# Fitting a minibinder to a SnoaL-like domain from Roseobacter

The surface covered by the binder is a stretch of β-sheet and an adjoining loop on a SnoaL-like domain-containing protein from Roseobacter. It combines exposed rings with charged side chains, and a helical minibinder of 73 residues lies across it. All structures here are computed, and the verdicts on binding are drawn from those models without any measurement.

Target sequence: MLRKTEIIQRWYEEVWVKGNSDMIDEIYRPAPENESLIPGGLINTTEARELATVFNSLITDQKIRVVHCVEQGEWLSALVEMYGFKAGTDKPVNMRWLTMVRLDGDVIVESYPAVDFLSLFEQLDQLPPDSFELMLSGTVFK

Starting binder sequence: QTFEELAAIIRADEALKEPSYAPYQRYLLKLIAEYEAVEAAGEGGAEEKMAAILRRMQDVYELFLKVKELDDQ

Predicted structure:
């Protein structure tokens, strides 16, 4: 049986770094009634596969590291970092996020990532620079 | 930290010349060139653009140093 941090490191490495979508069903088995990425936070395996595919199309040469984690019972909460490049360019992108997961044995059965997508898409040039500051001052993007 | 100071640091950094870090070097040199072009054109808003480019140079260089530190472990 793997340690909880080893399970989440394997999840990121196989699926989000290597793009090995065949490993999704081995590592991640959420409750089947989940239908949405947001706001419930729990995604199904079809959604996970689609997001990993998009992630790997937008970012290249990525490295993902679990920086810190805390455990309680079946739960693990982790601070995670990613370093990579905007696909097709030399532009560096990086992000840190928090995640909270519940494990049943070696399998993730709940996952609640809190990801700064605003910063990510700003770095990917899909949002204007300083988008967060603009929105705090009242700007509405269409 | 001034543009001139940071540009000199970037140009002199031997680790940036290694193949493993080539994307960082290319991107930083591109930012330097963009800063110099905005300065030379002297159009309205140049000072604000130059400050933004310098901030980006600082952020990317620090990121490179962090990634290199992790690689060296």
């Amino acid at each position: 049986m793997l340690r909880k941090t080893e399970i989440i490191q394997r999840w990121y490495e196989e699926v989000w770094v290597k793009g090995n979508s065949d490993m999704i069903d081995e590592i991640y088995r959420p409750a089947p009634e989940n239908e949405s990425l947001i706001p419930g936070g729990l995604i199904n395996t079809t959604e996970a596969r689609e997001l990993a595919t998009v992630f790997n199309s937008l970012i290249t040469d990525q490295k993902i590291r679990v920086v810190h984690c805390v455990e309680q019972g079946e739960w693990l909460s982790a601070l995670v970092e990613m370093y990579g490049f905007k696909a097709g360019t030399d532009k560096p992108v990086n992000m840190r996020w928090l995640t909270m997961v519940r494990l049943d044995g070696d399998v993730i059965v709940e996952s609640y990532p809190a990801v700064d997508f605003l910063s990510l898409f700003e770095q990917l040039d899909q949002l204007p620079p300083d988008s967060f500051e603009l929105m705090l001052s009242g700007t509405v993007f269409k | 930290q001034t543009f001139e100071e940071l540009a000199a640091i970037i140009r002199a950094d031997e680790a940036l010349k290694e193949p493993s870090y080539a994307p960082y070097q290319r991107y930083l040199l591109k930012l330097i060139a963009e800063y110099e072009a905005v300065e030379a054109a002297g159009e309205g808003g140049a000072e604000e653009k130059m400050a933004a480019i310098l901030r980006r140079m600082q952020d990317v260089y620090e990121l490179f140093l962090k990634v290199k530190e992790l690689d060296d472990q």

At the start, the binder's second helix sets P23, Y24, R26 and Y27 against the target's F85 and its D90 to P92 segment. From the third helix, L63, K66, V67 and L70 gather around target Y83, while D71 forms a salt bridge with target K63. Each round alters the working design, the best one found up to that point.

## Round 1: V to S at position 60

Changing V to S at position 60, in the binder's third helix, produces a large predicted loss. V60 only grazes target P92, yet with serine the binder has no reliable modelled placement. Serine is more polar and removes a little nonpolar surface, but so faint a contact hardly explains so large an effect. The starting sequence remains the working design.

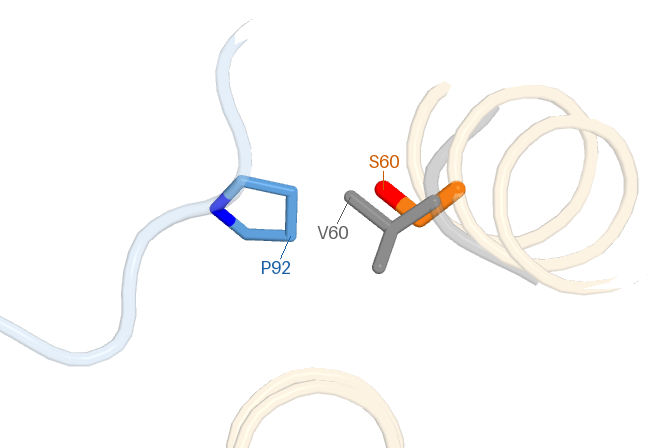
V to S at binder position 60 beside target P92, with the old side chain in gray, the new one in orange and target residues in blue. Throughout, dashed lines are the polar contacts of just the one model drawn; the discussion ignores those that don't recur across predictions.

## Round 2: V to S at position 60 and L to W at position 70

With V to S at position 60 and L to W at position 70, both in the third helix, the modelled interaction gets stronger. L70 rests on target Y83, whereas W70 spreads over Y83, K63, I64 and R65. S60 still just brushes target P92. Elsewhere, binder L63 gains contact with P92, and binder R56 loses its hydrogen bond to that residue's backbone.

Because round 1 tests the serine alone, the difference between these two variants belongs to the tryptophan. Its broad indole ring probably suits a site where it can cover both an aromatic ring and the aliphatic stems of lysine and arginine. Whether serine helps in this setting is unknown. Both changes enter the working design.

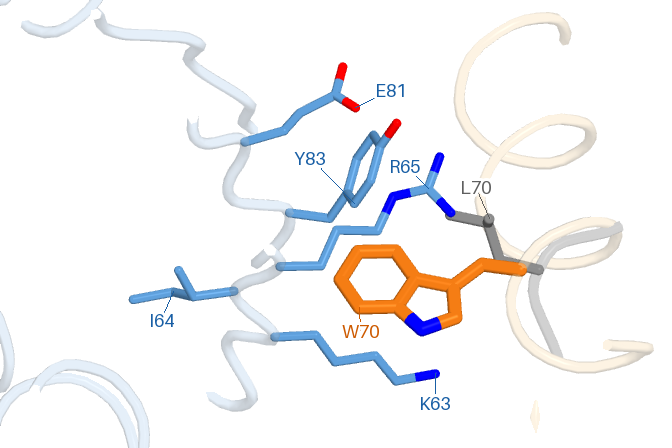
L to W at binder position 70, with target K63, I64, R65, E81 and Y83.

## Round 3: V to I at position 67

Predicted affinity falls when V is changed to I at position 67. Both residues lie against target Y83 from the third helix, so the extra methylene finds no new partner. The contacts leave the loss unexplained, although the space beside Y83 may simply fit the smaller residue better. V67 stays.

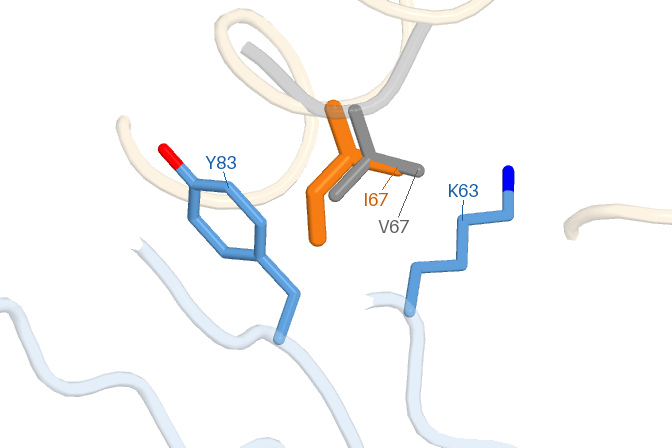
V to I at binder position 67, with target K63 and Y83.

## Round 4: S to E at position 60

The change of S to E at position 60 makes a poorer predicted binder. Glutamate reaches far enough to lie against target P92, which serine only skims. However, proline offers its carboxylate no charge partner, and the cost of bringing a charge to this nonpolar spot may outweigh the added contact. The working design keeps S60.

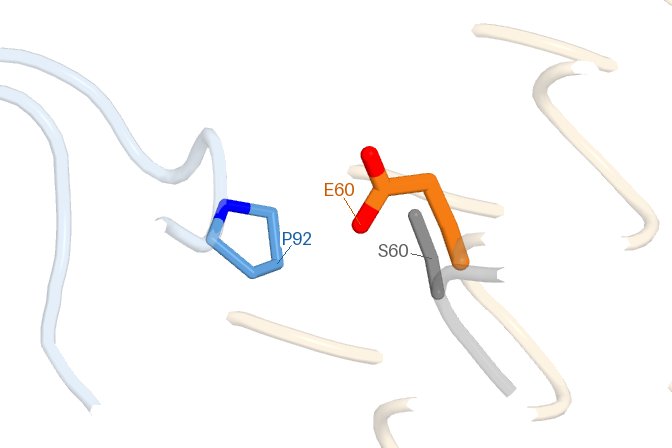
S to E at binder position 60, beside target P92.

## Round 5: P to Y at position 23 and W to E at position 70

When P to Y at position 23 is combined with W to E at position 70, the modelled interface deteriorates sharply. In the working design, P23 sits on target F85 and D90, and W70 covers the patch from K63 to R65 along with Y83. The variant has no dependable docked arrangement.

Glutamate might seem a match for the target's lysine and arginine, but it gives up the broad ring that helps in round 2. The bulky tyrosine could also be responsible, and this pair cannot separate the effects. Neither change is kept.

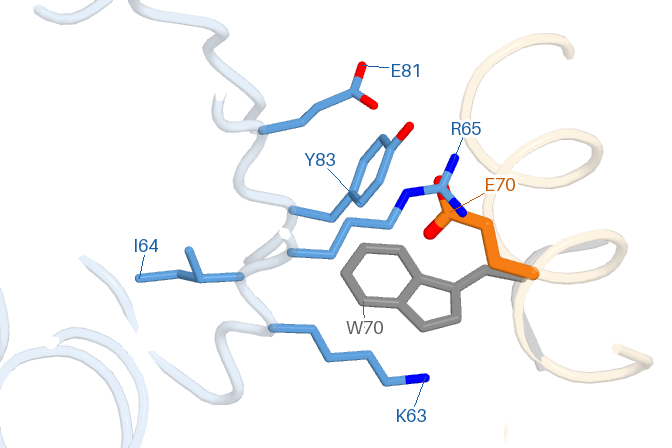
W to E at binder position 70, with the variant laid onto the earlier design's pose beside target K63, I64, R65, E81 and Y83.

## Round 6: L to F at position 63

Changing L to F at position 63 makes the modelled interaction much weaker. Binder L63 fits among target Y83, P92 and N94, and with phenylalanine the complex can no longer be modelled with confidence. Both side chains are hydrophobic, which points to shape: a rigid, flat ring may be unable to settle into the space that leucine occupies. L63 is retained.

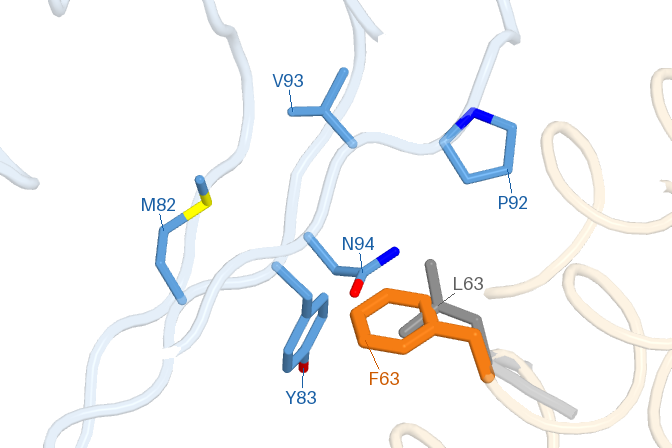
L to F at binder position 63, with target M82, Y83, P92, V93 and N94.

## Round 7: R to L at position 26

A steep fall in predicted affinity follows the change of R to L at position 26, in the second helix. Arginine both lies against target D90 and forms a salt bridge with it. Leucine can offer nonpolar contact but cannot pair with a carboxylate, and the binder's placement becomes uncertain. The charge pair therefore seems to help anchor this helix, and R26 stays.

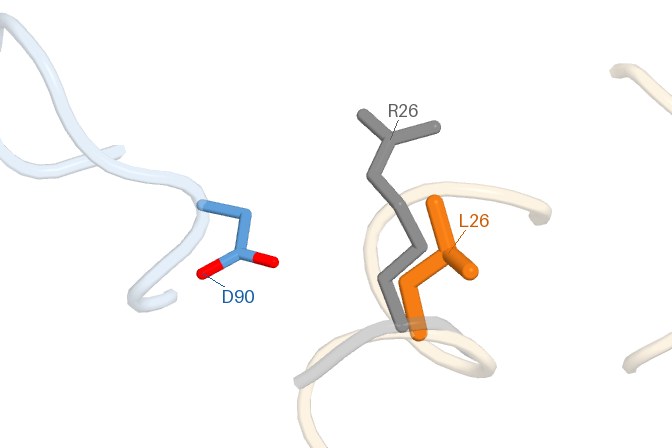
R to L at binder position 26, beside target D90.

## Round 8: R to Y at position 55

Predicted affinity is about the same after R to Y at position 55. R55, in the third helix, has only a glancing contact with target D130, and tyrosine finds no consistent partner. Binder R56 also ceases to sit near the like charge of target K91, without evident benefit. Position 55 appears peripheral, and the working design keeps its arginine.

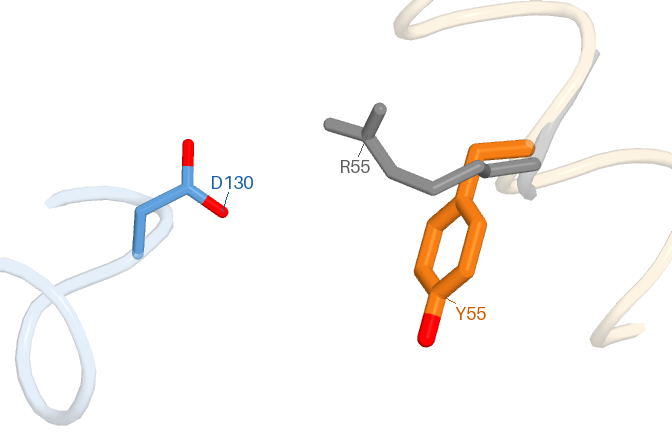
R to Y at binder position 55, with target D130.

## Round 9: D to Q at position 71

The variant with D to Q at position 71 is a far poorer predicted binder. D71, near the end of the third helix, forms a salt bridge with target K63. Glutamine can still make hydrogen bonds, but it is longer and uncharged, and no trustworthy complex emerges. Loss of the charge pair is the likely cause, so polarity alone may be insufficient here. D71 remains.

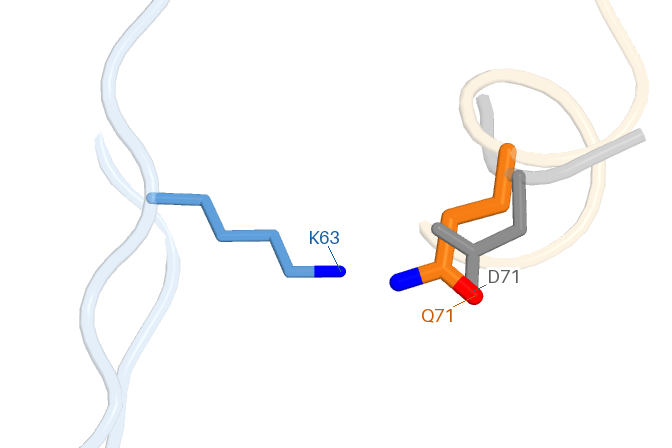
D to Q at binder position 71, beside target K63.

## Round 10: L to Y at position 63 and Q to R at position 73

Together, L to Y at position 63 and Q to R at position 73 bring a large predicted loss. Beforehand, binder L63 nestles against target Y83, P92 and N94, while Q73, at the chain's end, lightly touches target R65. Afterwards, the model cannot place the binder reliably.

Tyrosine may repeat the shape problem inferred for phenylalanine, and the new arginine may be repelled by R65. Either could contribute, and both changes are discarded.

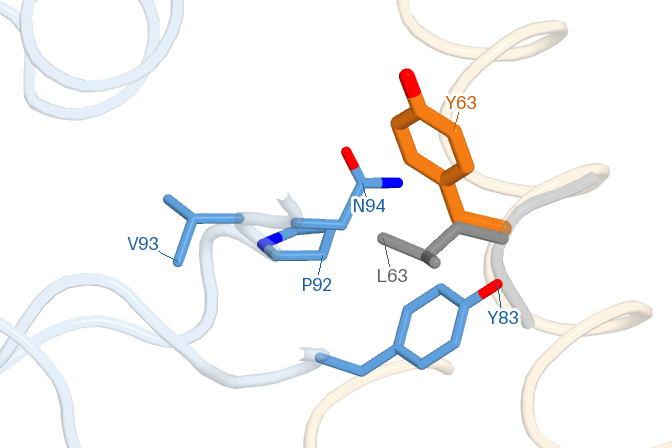
L to Y at binder position 63, with target Y83, P92, V93 and N94.

## Round 11: D to S at position 71

With D to S at position 71, the modelled interface deteriorates greatly. Serine cannot reproduce the salt bridge to target K63, and the binding arrangement is again uncertain. A shorter and a longer neutral residue now give the same result, which supports the inference that the negative charge matters. The working design keeps D71.

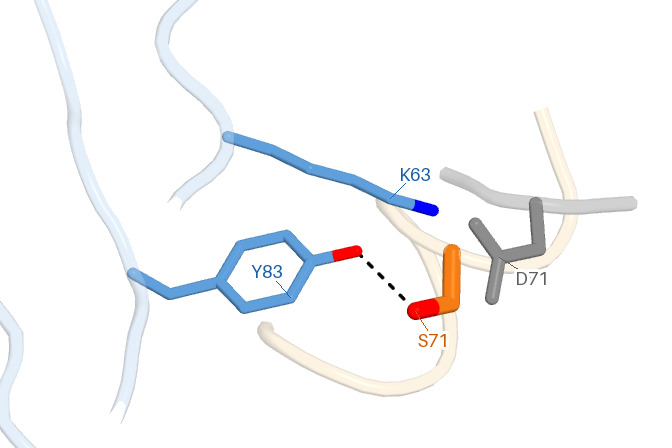
D to S at binder position 71, with target K63 and Y83.

## Round 12: Y to R at position 27 and W to L at position 70

Predicted affinity drops far below that of the working design with Y to R at position 27 and W to L at position 70. Y27 had lain along target D90, K91 and P92, and W70 across K63, I64, R65 and Y83. The variant yields no convincing placement.

Arginine could clash electrostatically with target K91. However, restoring leucine recreates the S60 and L70 combination of round 1, which already fares badly, so this result says little about position 27. Neither change is carried forward.

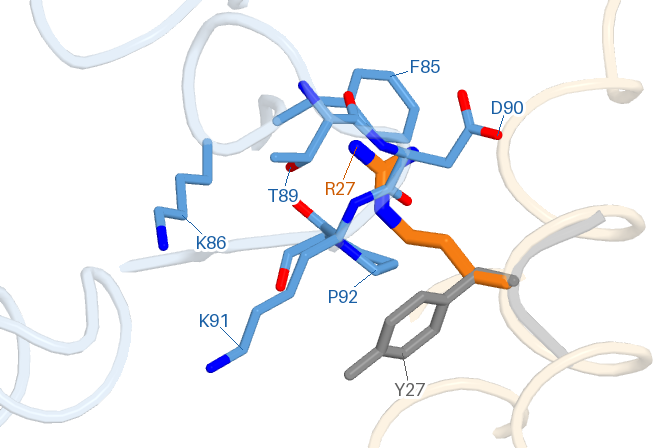
Y to R at binder position 27, with the variant laid onto the earlier design's pose beside target F85, K86, T89, D90, K91 and P92.

## Round 13: P to K at position 23

The modelled interface improves with P to K at position 23. Lysine preserves proline's contacts with target F85 and D90 and adds a salt bridge to D61, in a neighboring target loop. Its two parts probably explain the gain: the aliphatic stem continues to cover F85, while the charged tip reaches an acid that proline cannot engage. K23 joins the working design.

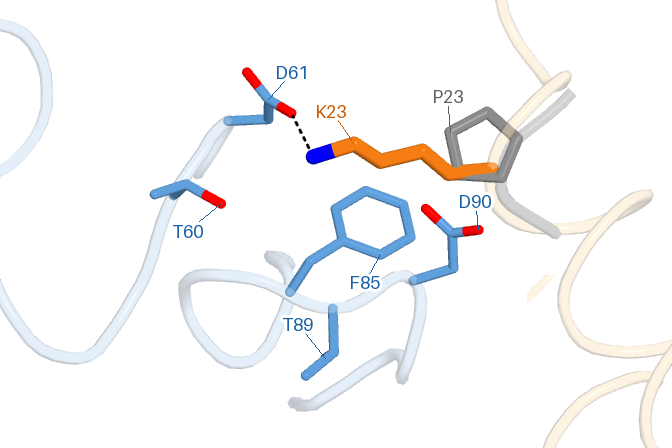
P to K at binder position 23, with target T60, D61, F85, T89 and D90.

## Round 14: Y to W at position 24

Changing Y to W at position 24 leaves the modelled interaction essentially unchanged. Tryptophan lies on target F85 and P92 just as tyrosine does, while binder L63 loses its contact with P92. Unlike at position 70, the larger ring finds no new partners, suggesting that tyrosine already covers the useful surface. Y24 stays.

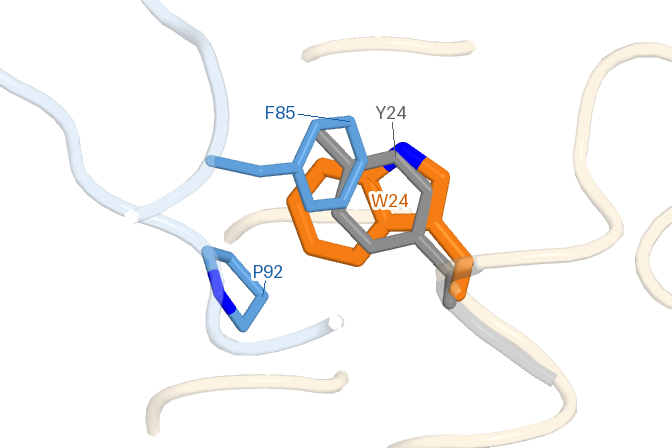
Y to W at binder position 24, with target F85 and P92.

## Round 15: Y to F at position 24 and Y to D at position 27

The pairing of Y to F at position 24 with Y to D at position 27 gives neither a clear predicted gain nor a loss. F24 maintains contact with target F85 and P92. D27 still touches target D90 and P92 but no longer lies against K91, and binder K66 gains a salt bridge with target E81.

The hydroxyl at position 24 and the ring at position 27 both seem dispensable in this combination, although opposing effects could be cancelling. The working design retains both tyrosines.

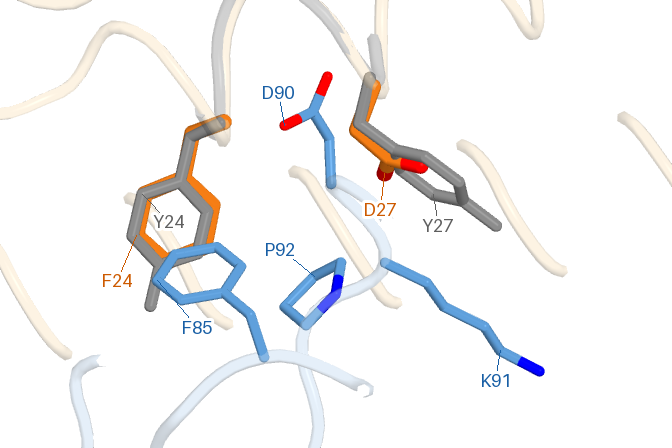
Y to D at binder position 27 and Y to F at position 24, with target F85, D90, K91 and P92.

## Round 16: L to M at position 63

The change of L to M at position 63 gives a better predicted binder. In the working design, leucine now contacts target Y83, P92, V93 and N94, and methionine meets the same residues. Nearby, binder S60 settles against target P92, and binder V67 gains contact with target K63.

Methionine is unbranched and flexible, so it may adapt to this space and let the helix sit more snugly. That reading also fits the large predicted losses in the variants with rigid rings here. M63 is kept.

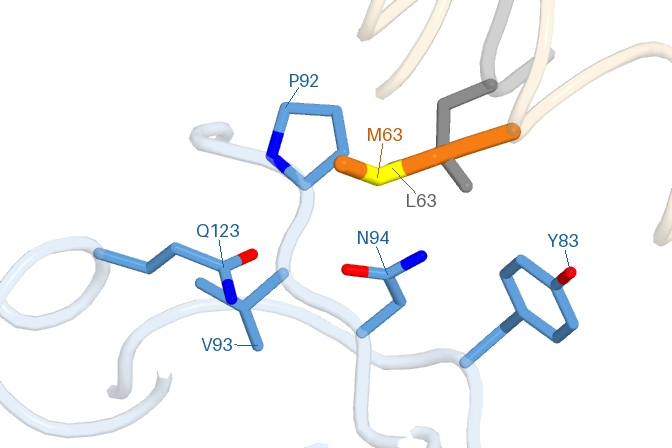
L to M at binder position 63, with target Y83, P92, V93, N94 and Q123.

## The resulting design

The best design overall is that of round 16, carrying P to K at position 23, V to S at position 60, L to M at position 63 and L to W at position 70. It is a far better predicted binder than the starting sequence, and its interface is modelled with confidence. In this model, W70 also contacts target E81 and makes a backbone hydrogen bond to target R65.

Final binder sequence: QTFEELAAIIRADEALKEPSYAKYQRYLLKLIAEYEAVEAAGEGGAEEKMAAILRRMQDSYEMFLKVKEWDDQ

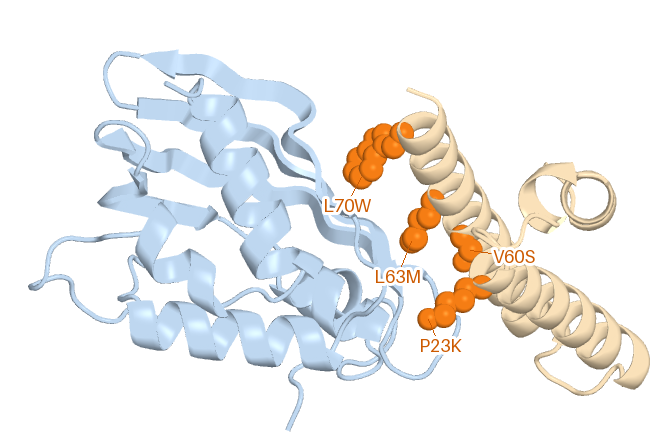
The whole final complex, with the target in pale blue, the binder in pale orange and the side chains that differ from the start as orange spheres.

## What this target wants from a binder

The predictions favor close nonpolar packing around target Y83, F85 and P92, with side chains matched to each space. Binder position 70 does best with a broad tryptophan spanning Y83 and the K63 to R65 strand. Position 63 favors flexible methionine over leucine, and position 67 favors valine over isoleucine. Tyrosine, tryptophan and phenylalanine all appear acceptable at position 24, over F85 and P92.

Around this packing, the models favor complementary charges: binder K23 for target D61, R26 for target D90 and D71 for target K63. Position 55 appears more tolerant, as does position 27, though the evidence there comes from paired changes.

The predictions argue against removing the charges at positions 26 and 71, putting an aromatic ring at position 63, or placing glutamate at position 60. Serine at position 60 is supported only alongside W70. Added bulk or contact does not by itself raise predicted affinity, which seems to depend on how well a side chain's shape and charge suit the surface it meets.